The target was dihydrofolate reductase from Neoptera, possibly a single domain, with this sequence: MVLKFNVIAAVCEGGGIGANGTLPWKLKNEMAYFTKMTSKLPPGTEGKRNVVIMGRKTWDSIPLKYRPLQNRINVVISSTMESNDNSKDVMVFRSLSSALSALEMPPYSDFCADVWLIGGAALYTESLELPSCHRLYITKILKKFDCDTFFPPIPNRFTTIKVEDVPEEKQTENGIDYEYKVYEAASSP

The starting design was a 90-residue minibinder: FGFYFPPIEELKKYYTPEQIERLRELSFGLMMYEAEYEKFGDEVYDLADIVAELALKGEPYEVIVKELEEYLKDDPEALEALRKFLEELQ

The two are predicted to dock like this:
């Protein structure tokens, strides 16, 4: 079976995911949800860590003292960024396809658990076209914000599902309503 | 991925890139701190908003930190937690 991966994003009305390299909404519990979902290990993967895949702009947007994101292997897609050969905390690949190919093989498959793609827009667009894209964890923010960066249209092969650890009820925080939605790809190769 | 923070272009009017990075570290860390705040009650504090508001006015980092401490002055547990966080951020 080819390595499957998940996508996670917070998306406001109109498809917006950011403005000027930051978020125009303050949702601390949604931020905690991101950390929980990307860190939570699947059953039977004790001793491994989940992987977060991101583009260079997303990597640069993480404040220096908190980079790499803790408790997860950080994979950066960049053609220009340097990497340590033996780092288990940060890996650099020139393309999403090369990262995914590497992650499904030893030695990486020996210590990598679930794979989460965390942005930005170019990687979201590329990832949704891949057959190996399994689930989309989308926080639907029920308010419009002025954004300059957008999540791609979700292909119709993805349908909503219920996941035990994902709250179904509407969330309200900082005067903003939002819902957690999970989409799963139809059974296609 | 992203986090709440003022538009960088607005902050360039007042701050160097290094100063903006310090403010980003402060704001991101406060949001993580607030997310684990269930120990103190989840409705009381909005520290990242204070940082954003004062940064948009061009206030020095040290002034922003003092304003955060003043905001919490009547909650000794929260104030102590903030001070420990600020020490770790150093």
């Amino acid at each position: 079976m080819v390595l499957k991966f998940n996508v996670i994003a917070a998306v406001c009305e109109g498809g917006g995911i950011g403005a000027n390299g930051t978020l125009p909404w303050k949702l601390k519990n949604e931020m905690a949800y991101f950390t929980k979902m990307t860190s939570k290990l699947p059953p039977g993967t004790e001793g491994k860590r989940n992987v977060v895949i991101m583009g260079r702009k997303t990597w640069d947007s993480i404040p220096l003292k908190y980079r790499p994101l803790q408790n997860r292997i950080n994979v950066v897609i960049s053609s220009t960024m340097e990497s340590n050969d033996n780092s288990k905390d940060v890996m650099v690949f020139r393309s999403l396809s090369s990262a995914l190919s590497a992650l499904e093989m030893p030695p990486y498959s020996d210590f990598c658990a679930d794979v989460w793609l965390i942005g930005g827009a170019a990687l979201y667009t590329e990832s949704l076209e891949l057959p190996s894209c399994h689930r989309l964890y989308i926080t639907k923010i029920l308010k419009k914000f002025d954004c300059d960066t957008f999540f791609p249209p979700i292909p119709n092969r993805f349908t909503t599902i219920k996941v035990e650890d994902v709250p179904e009820e509407k969330q309200t925080e900082n005067g903003i309503d939002y819902e957690y939605k999970v989409y799963e790809a139809a059974s296609s190769p | 991925f992203g986090f709440y923070f003022p538009p960088i272009e607005e902050l360039k009017k007042y701050y160097t890139p290094e100063q903006i990075e310090r403010l980003r570290e402060l704001s991101f860390g406060l949001m993580m701190y607030e997310a684990e705040y269930e120990k103190f009650g989840d409705e009381v504090y909005d520290l990242a908003d204070i940082v954003a508001e004062l940064a948009l006015k061009g206030e020095p980092y040290e002034v922003i930190v003092k304003e955060l401490e003043e905001y919490l002055k009547d909650d000794p547990e929260a104030l102590e937690a903030l001070r420990k966080f600020l020490e770790e951020l150093q």

All structures and outcomes here were computed, and none was measured. The binder's N-terminal loop reached into a greasy pocket lined by the target's Phe34, Ile62, Leu69 and Ile118. Its second helix lay across the target's Lys28, Met31 and the stretch from Asp60 to Tyr66, while its third helix met the target's Lys26. Each candidate was built on the best design so far, the template, and compared with it.

The first candidate carried F1M + Y4L. The binder's Phe1 had filled the pocket, with a backbone hydrogen bond to the target's Ile118, and Tyr4 had rested on the target's Pro24, Trp25 and Lys26. The pair was predicted to be strongly deleterious. Met1 reached only the target's Phe34, and Leu4 only its Lys26, suggesting that flexible or smaller side chains covered these surfaces less well than rings.

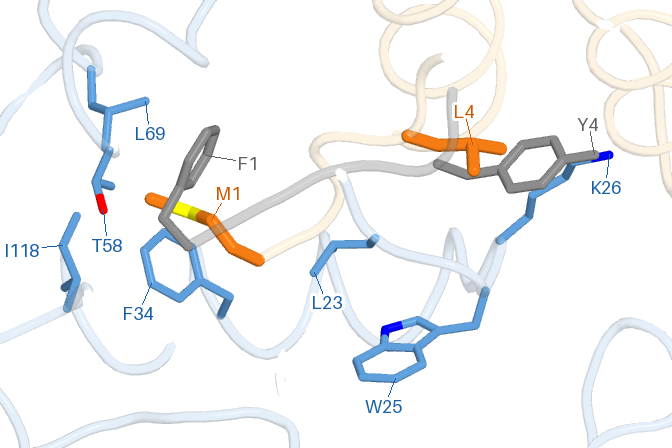
F1M + Y4L near the target's Trp25, Lys26, Phe34 and Ile118, with old side chains gray, new ones orange and target residues blue. The close-ups each come from a single predicted structure, whose polar contacts are dashed; the text counts only contacts that most of the models share.

Next came E21Q + M31N. The binder's Glu21 had hydrogen-bonded to the backbone of the target's Leu64, and its Met31 had lain against the target's Lys26, Lys28 and Met31. The prediction was sharply deleterious. Gln21 held no lasting contact and Asn31 only grazed the target. An amide may have been a poorer acceptor than the carboxylate, and asparagine too short and polar to replace methionine.

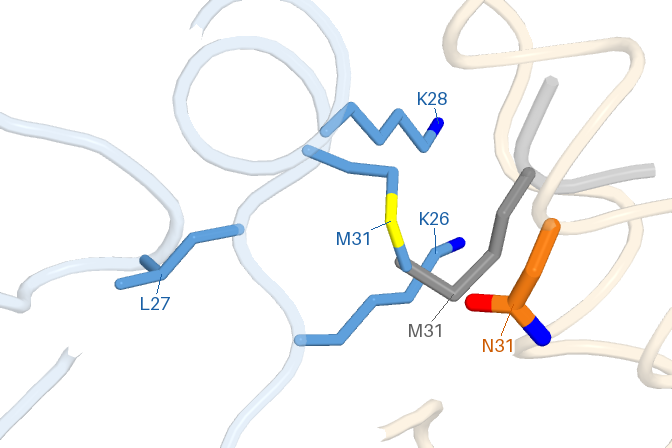
M31N beside the target's Lys26, Lys28 and Met31.

Y4F + F5W altered the binder's Tyr4, on the target's Pro24 to Lys26, and Phe5, which touched the target's Thr22 and bonded to it through the backbone. This was predicted to be highly deleterious. Trp5 kept those contacts, but Phe4 lost the target's Pro24 and Phe1 lost its Leu69. The missing hydroxyl or the added bulk may have shifted the loop.

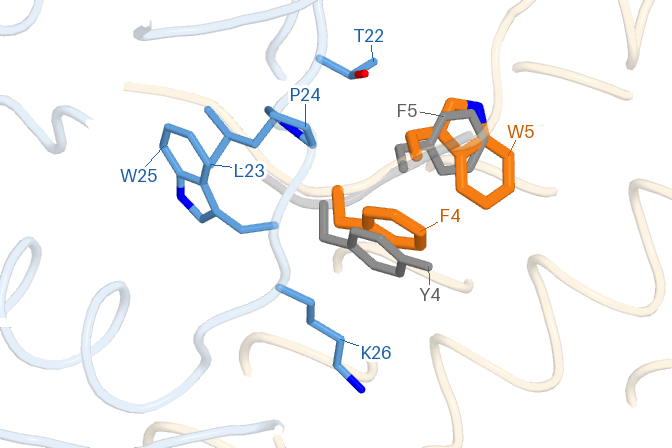
Y4F + F5W along the target's Thr22 to Lys26.

In F28Y + Y37R, the binder's Phe28 had sat among the target's Met31, Pro63 and Tyr66, while Tyr37 had no stable partner. The changes were predicted to be beneficial, and this became the template. Tyr28 kept the same neighbours, and Arg37 stayed clear of the target. The target's Lys28 gained a salt bridge with Glu34 and a backbone hydrogen bond with Tyr45. Those indirect gains may have helped, though neither change could be credited alone.

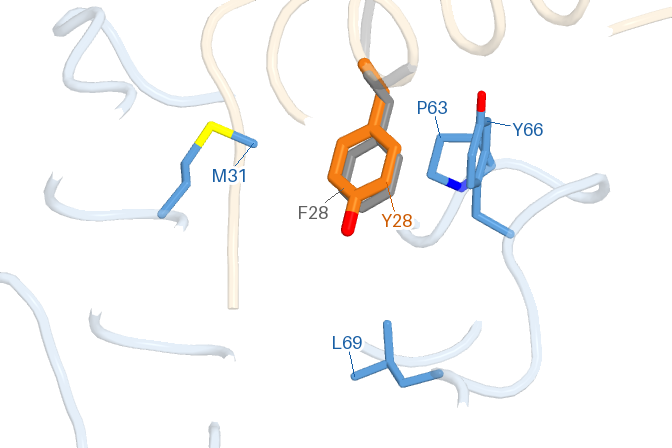
F28Y among the target's Met31, Pro63, Tyr66 and Leu69.

P6D + E9Q involved the binder's Pro6, which just brushed the target's Thr22, and Glu9, which had no consistent contact. A strongly deleterious effect was predicted, and the binder could not be placed reliably. The old contacts did not explain this; perhaps proline's rigidity had organized the loop.

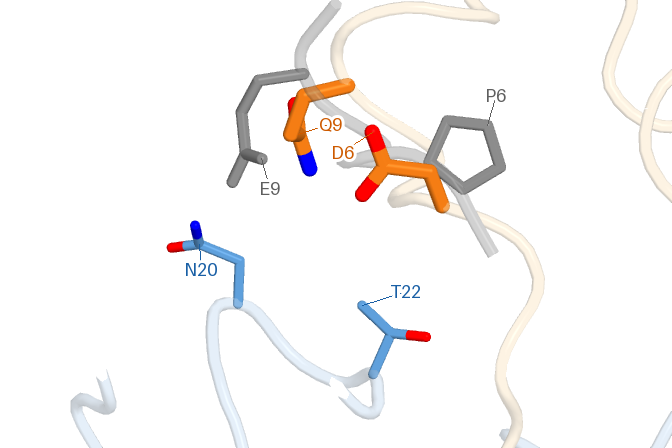
P6D + E9Q near the target's Asn20 and Thr22.

Then came F3Y + D49S. The binder's Phe3 had touched the target's Pro63 and shared a backbone hydrogen bond with its Leu23; Asp49 had formed a salt bridge with the target's Lys26. The pair was predicted to be about neutral, so the template stayed. Tyr3 added contact with the target's Met31 and a hydrogen bond to its Ser61 backbone, while Ser49 hydrogen-bonded to its Lys26. Gains at one position may have offset the lost charge pair at the other.

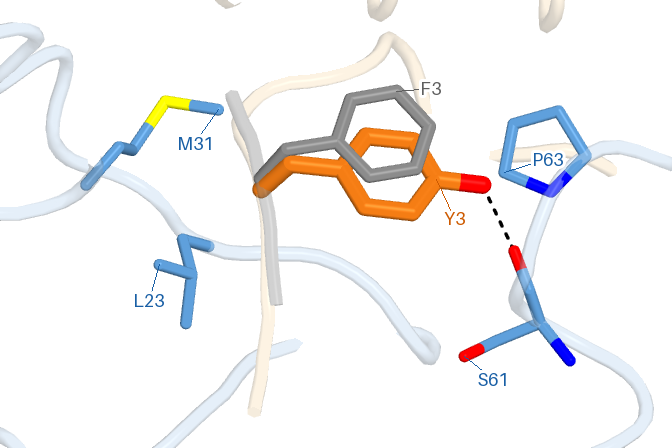
F3Y with the target's Leu23, Met31, Ser61 and Pro63.

F1H + Y4W replaced the binder's Phe1, in the pocket, and Tyr4, on the target's Pro24 to Lys26. The predicted effect was severely deleterious. His1 hydrogen-bonded to the target's Glu30 and Tyr124 but left its Thr58, Ile62 and Leu69, and Trp4 missed its Pro24. The new polar bonds apparently did not repay the lost hydrophobic packing.

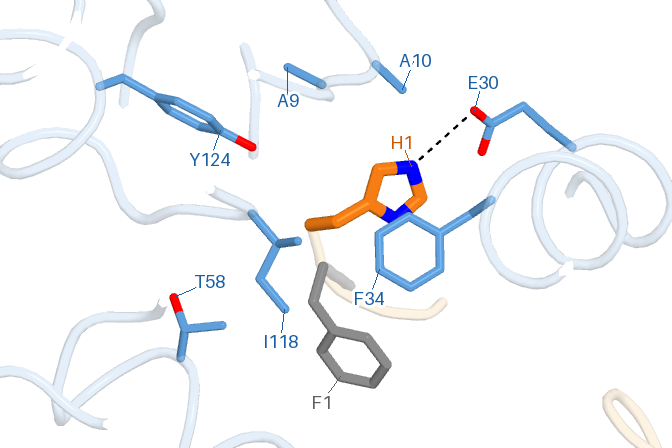
F1H near the target's Glu30, Phe34, Ile118 and Tyr124.

With G2M + M31R, the binder's Gly2 had only skimmed the target's Leu23, and its Met31 had spanned the target's Lys26, Lys28 and Met31. This was predicted to be very deleterious. Met2 met the target's Thr22 and Leu23, but Phe3 lost its backbone bond, and Arg31 left both target lysines. A side chain at position 2 may have displaced the loop, and the lysines may have repelled arginine.

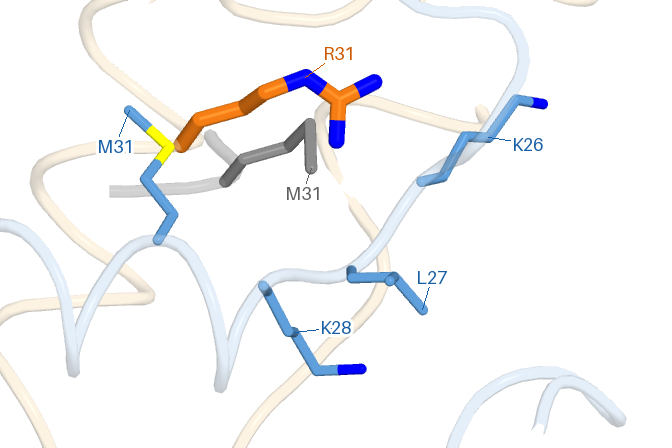
M31R beside the target's Lys26, Lys28 and Met31.

F1V + E9H changed the binder's pocket-filling Phe1 and its unengaged Glu9. The prediction was deleterious. Val1 touched only the target's Phe34 and Ile118, without the backbone bond, and His9 scarcely reached the target's Asn20. Valine was probably too small to span the pocket.

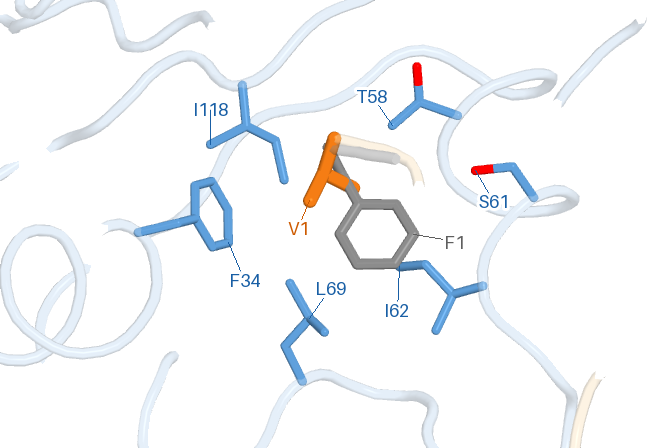
F1V among the target's Phe34, Ile62, Leu69 and Ile118.

F1Y + L89P paired the pocket position with the binder's Leu89, which had leaned on the target's Tyr66 and made a backbone hydrogen bond to its Lys65. Together they were predicted to be deleterious. Tyr1 kept most pocket contacts, though not the target's Thr58, while Pro89 nearly disengaged. Either a buried hydroxyl or proline disturbing the helix end could have been responsible.

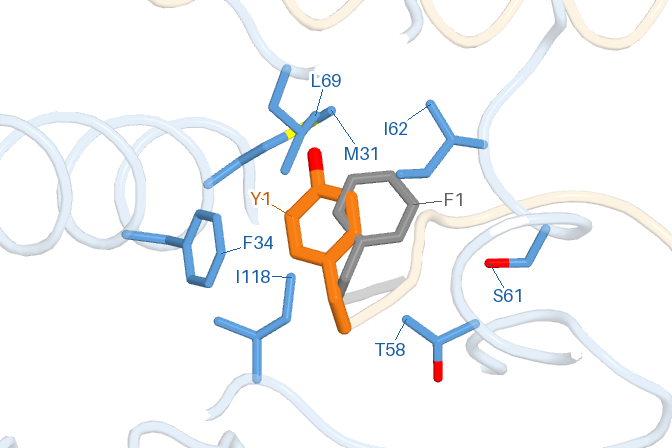
F1Y among the target's Phe34, Thr58, Ile62 and Leu69.

G2N + Y28F changed the binder's Gly2, at the edge of the target's Leu23, and Tyr28, against the target's Met31, Pro63 and Tyr66. A deleterious result was predicted. Asn2 gained a hydrogen bond to the target's Gly21 backbone and packed against its Thr22 and Leu23, while Phe28 kept the same neighbours. The contacts offered no explanation, though glycine's backbone freedom or tyrosine's hydroxyl may have mattered.

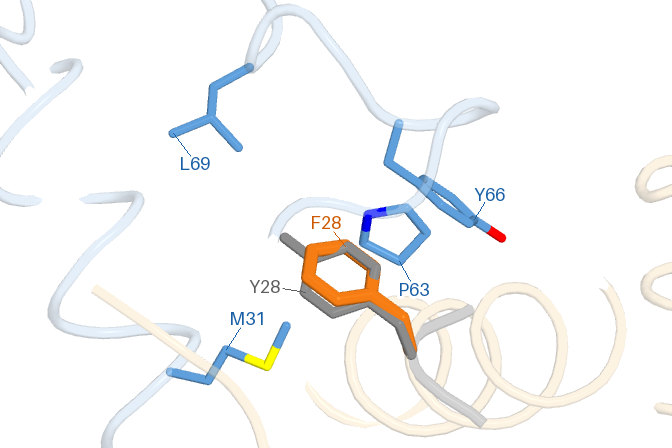
Y28F among the target's Met31, Pro63 and Tyr66.

In F3I + E25Y, the binder's Phe3 had rested on the target's Pro63, and Glu25 had bonded to the backbone of the target's Lys65. These were predicted to be strongly deleterious. Ile3 no longer reached that proline. Tyr25 lay along the target's Pro63 to Lys65 without the hydrogen bond, and Leu89 lost its own bond to that lysine. This target loop seemed to suit a ring at position 3 and an acid at 25.

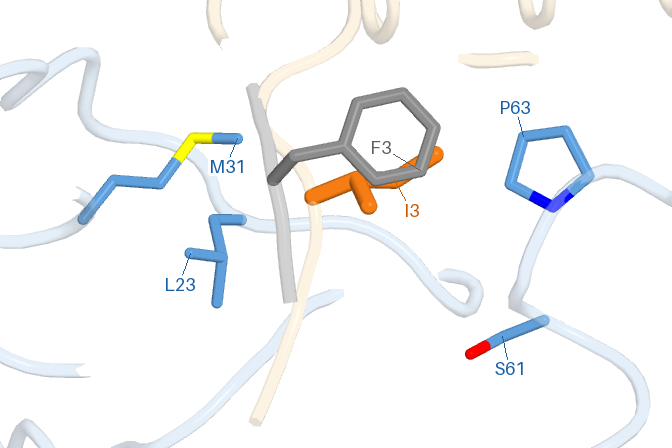
F3I near the target's Leu23, Ser61 and Pro63.

Y45H + D75N involved the binder's Tyr45, with its backbone hydrogen bond to the target's Lys28, and Asp75, which made no steady contact. The pair was predicted to be beneficial and became the template. His45 nestled against the target's Lys26, Lys28, Glu173 and Asn174, hydrogen-bonding to the glutamate, while Val44 and Pro7 also made new contacts. The smaller polar ring plausibly suited this charged patch, although the non-contacting Asn75 could have contributed.

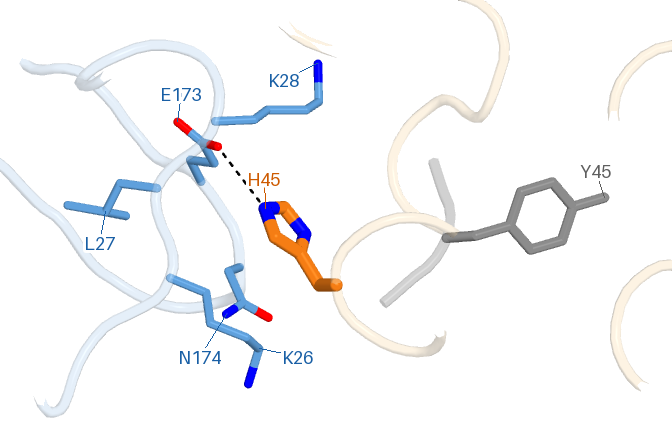
Y45H with the target's Lys26, Lys28, Glu173 and Asn174, with the old binder overlaid on the new pose.

Y28K + L89M replaced binder residues that had both touched the target's Tyr66, with Tyr28 also covering its Met31 and Pro63. The prediction was heavily deleterious, and no trustworthy pose emerged. Putting a charged, flexible lysine on that hydrophobic patch was a plausible cause, but it was not tested alone.

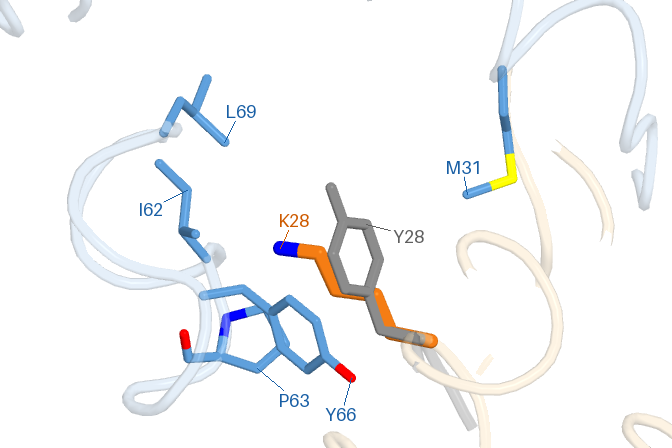
Y28K near the target's Met31, Pro63 and Tyr66, with the variant overlaid on the earlier design's pose.

G2N + Y28F returned on the newer template, again changing the binder's Gly2 by the target's Leu23 and Tyr28 by its Met31, Pro63 and Tyr66. This time it was predicted to be strongly deleterious. Local contacts matched the earlier attempt, but Phe1 lost the target's Thr58, Glu25 its bond to the target's Lys65, and Val44 the target's Lys28. Despite small gains at His45 and Leu89, the binder may have been seated less well.

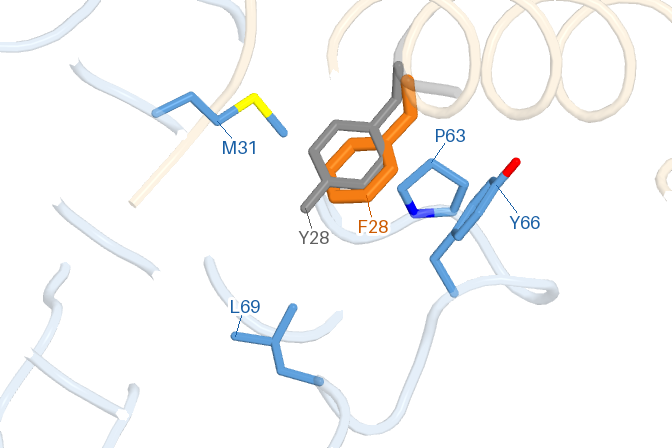
Y28F beside the target's Met31, Pro63, Tyr66 and Leu69.

The best design overall carried F28Y + Y37R + Y45H + D75N and was predicted to be far better than the start, with a confidently modelled interface: FGFYFPPIEELKKYYTPEQIERLRELSYGLMMYEAEREKFGDEVHDLADIVAELALKGEPYEVIVKELEEYLKDNPEALEALRKFLEELQ

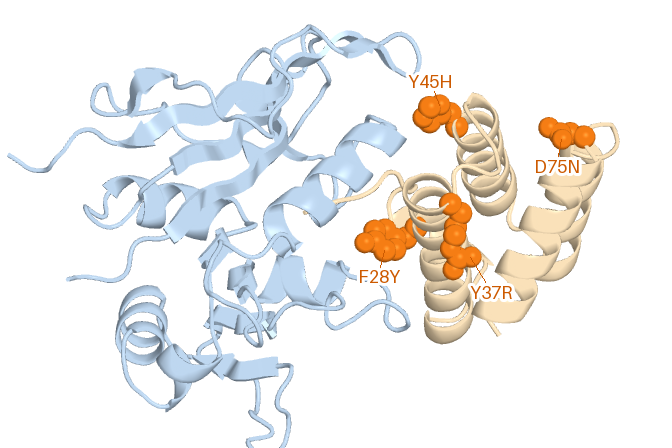
The final complex, with the target pale blue, the binder pale orange and side chains differing from the start as orange spheres.

Because changes always came in pairs, lessons about single positions remained inferences. The predictions favored a binder loop with phenylalanine at position 1 filling the pocket, glycine at 2, an aromatic ring at 3, tyrosine at 4 and proline at 6. On the second helix, they favored tyrosine at 28 and methionine at 31 around the target's Met31, with Glu21, Arg24 and Glu25 bonding to the target backbone from Asp60 to Lys65. The target's Lys26 and Lys28 were met by the binder's Asp49 and Glu34, histidine at 45 reached its Glu173, and Leu89 rested on its Tyr66. The predictions disfavored smaller or more polar residues at position 1, side chains at 2, positive charge at 28 or 31, and trading hydrophobic packing for extra hydrogen bonds.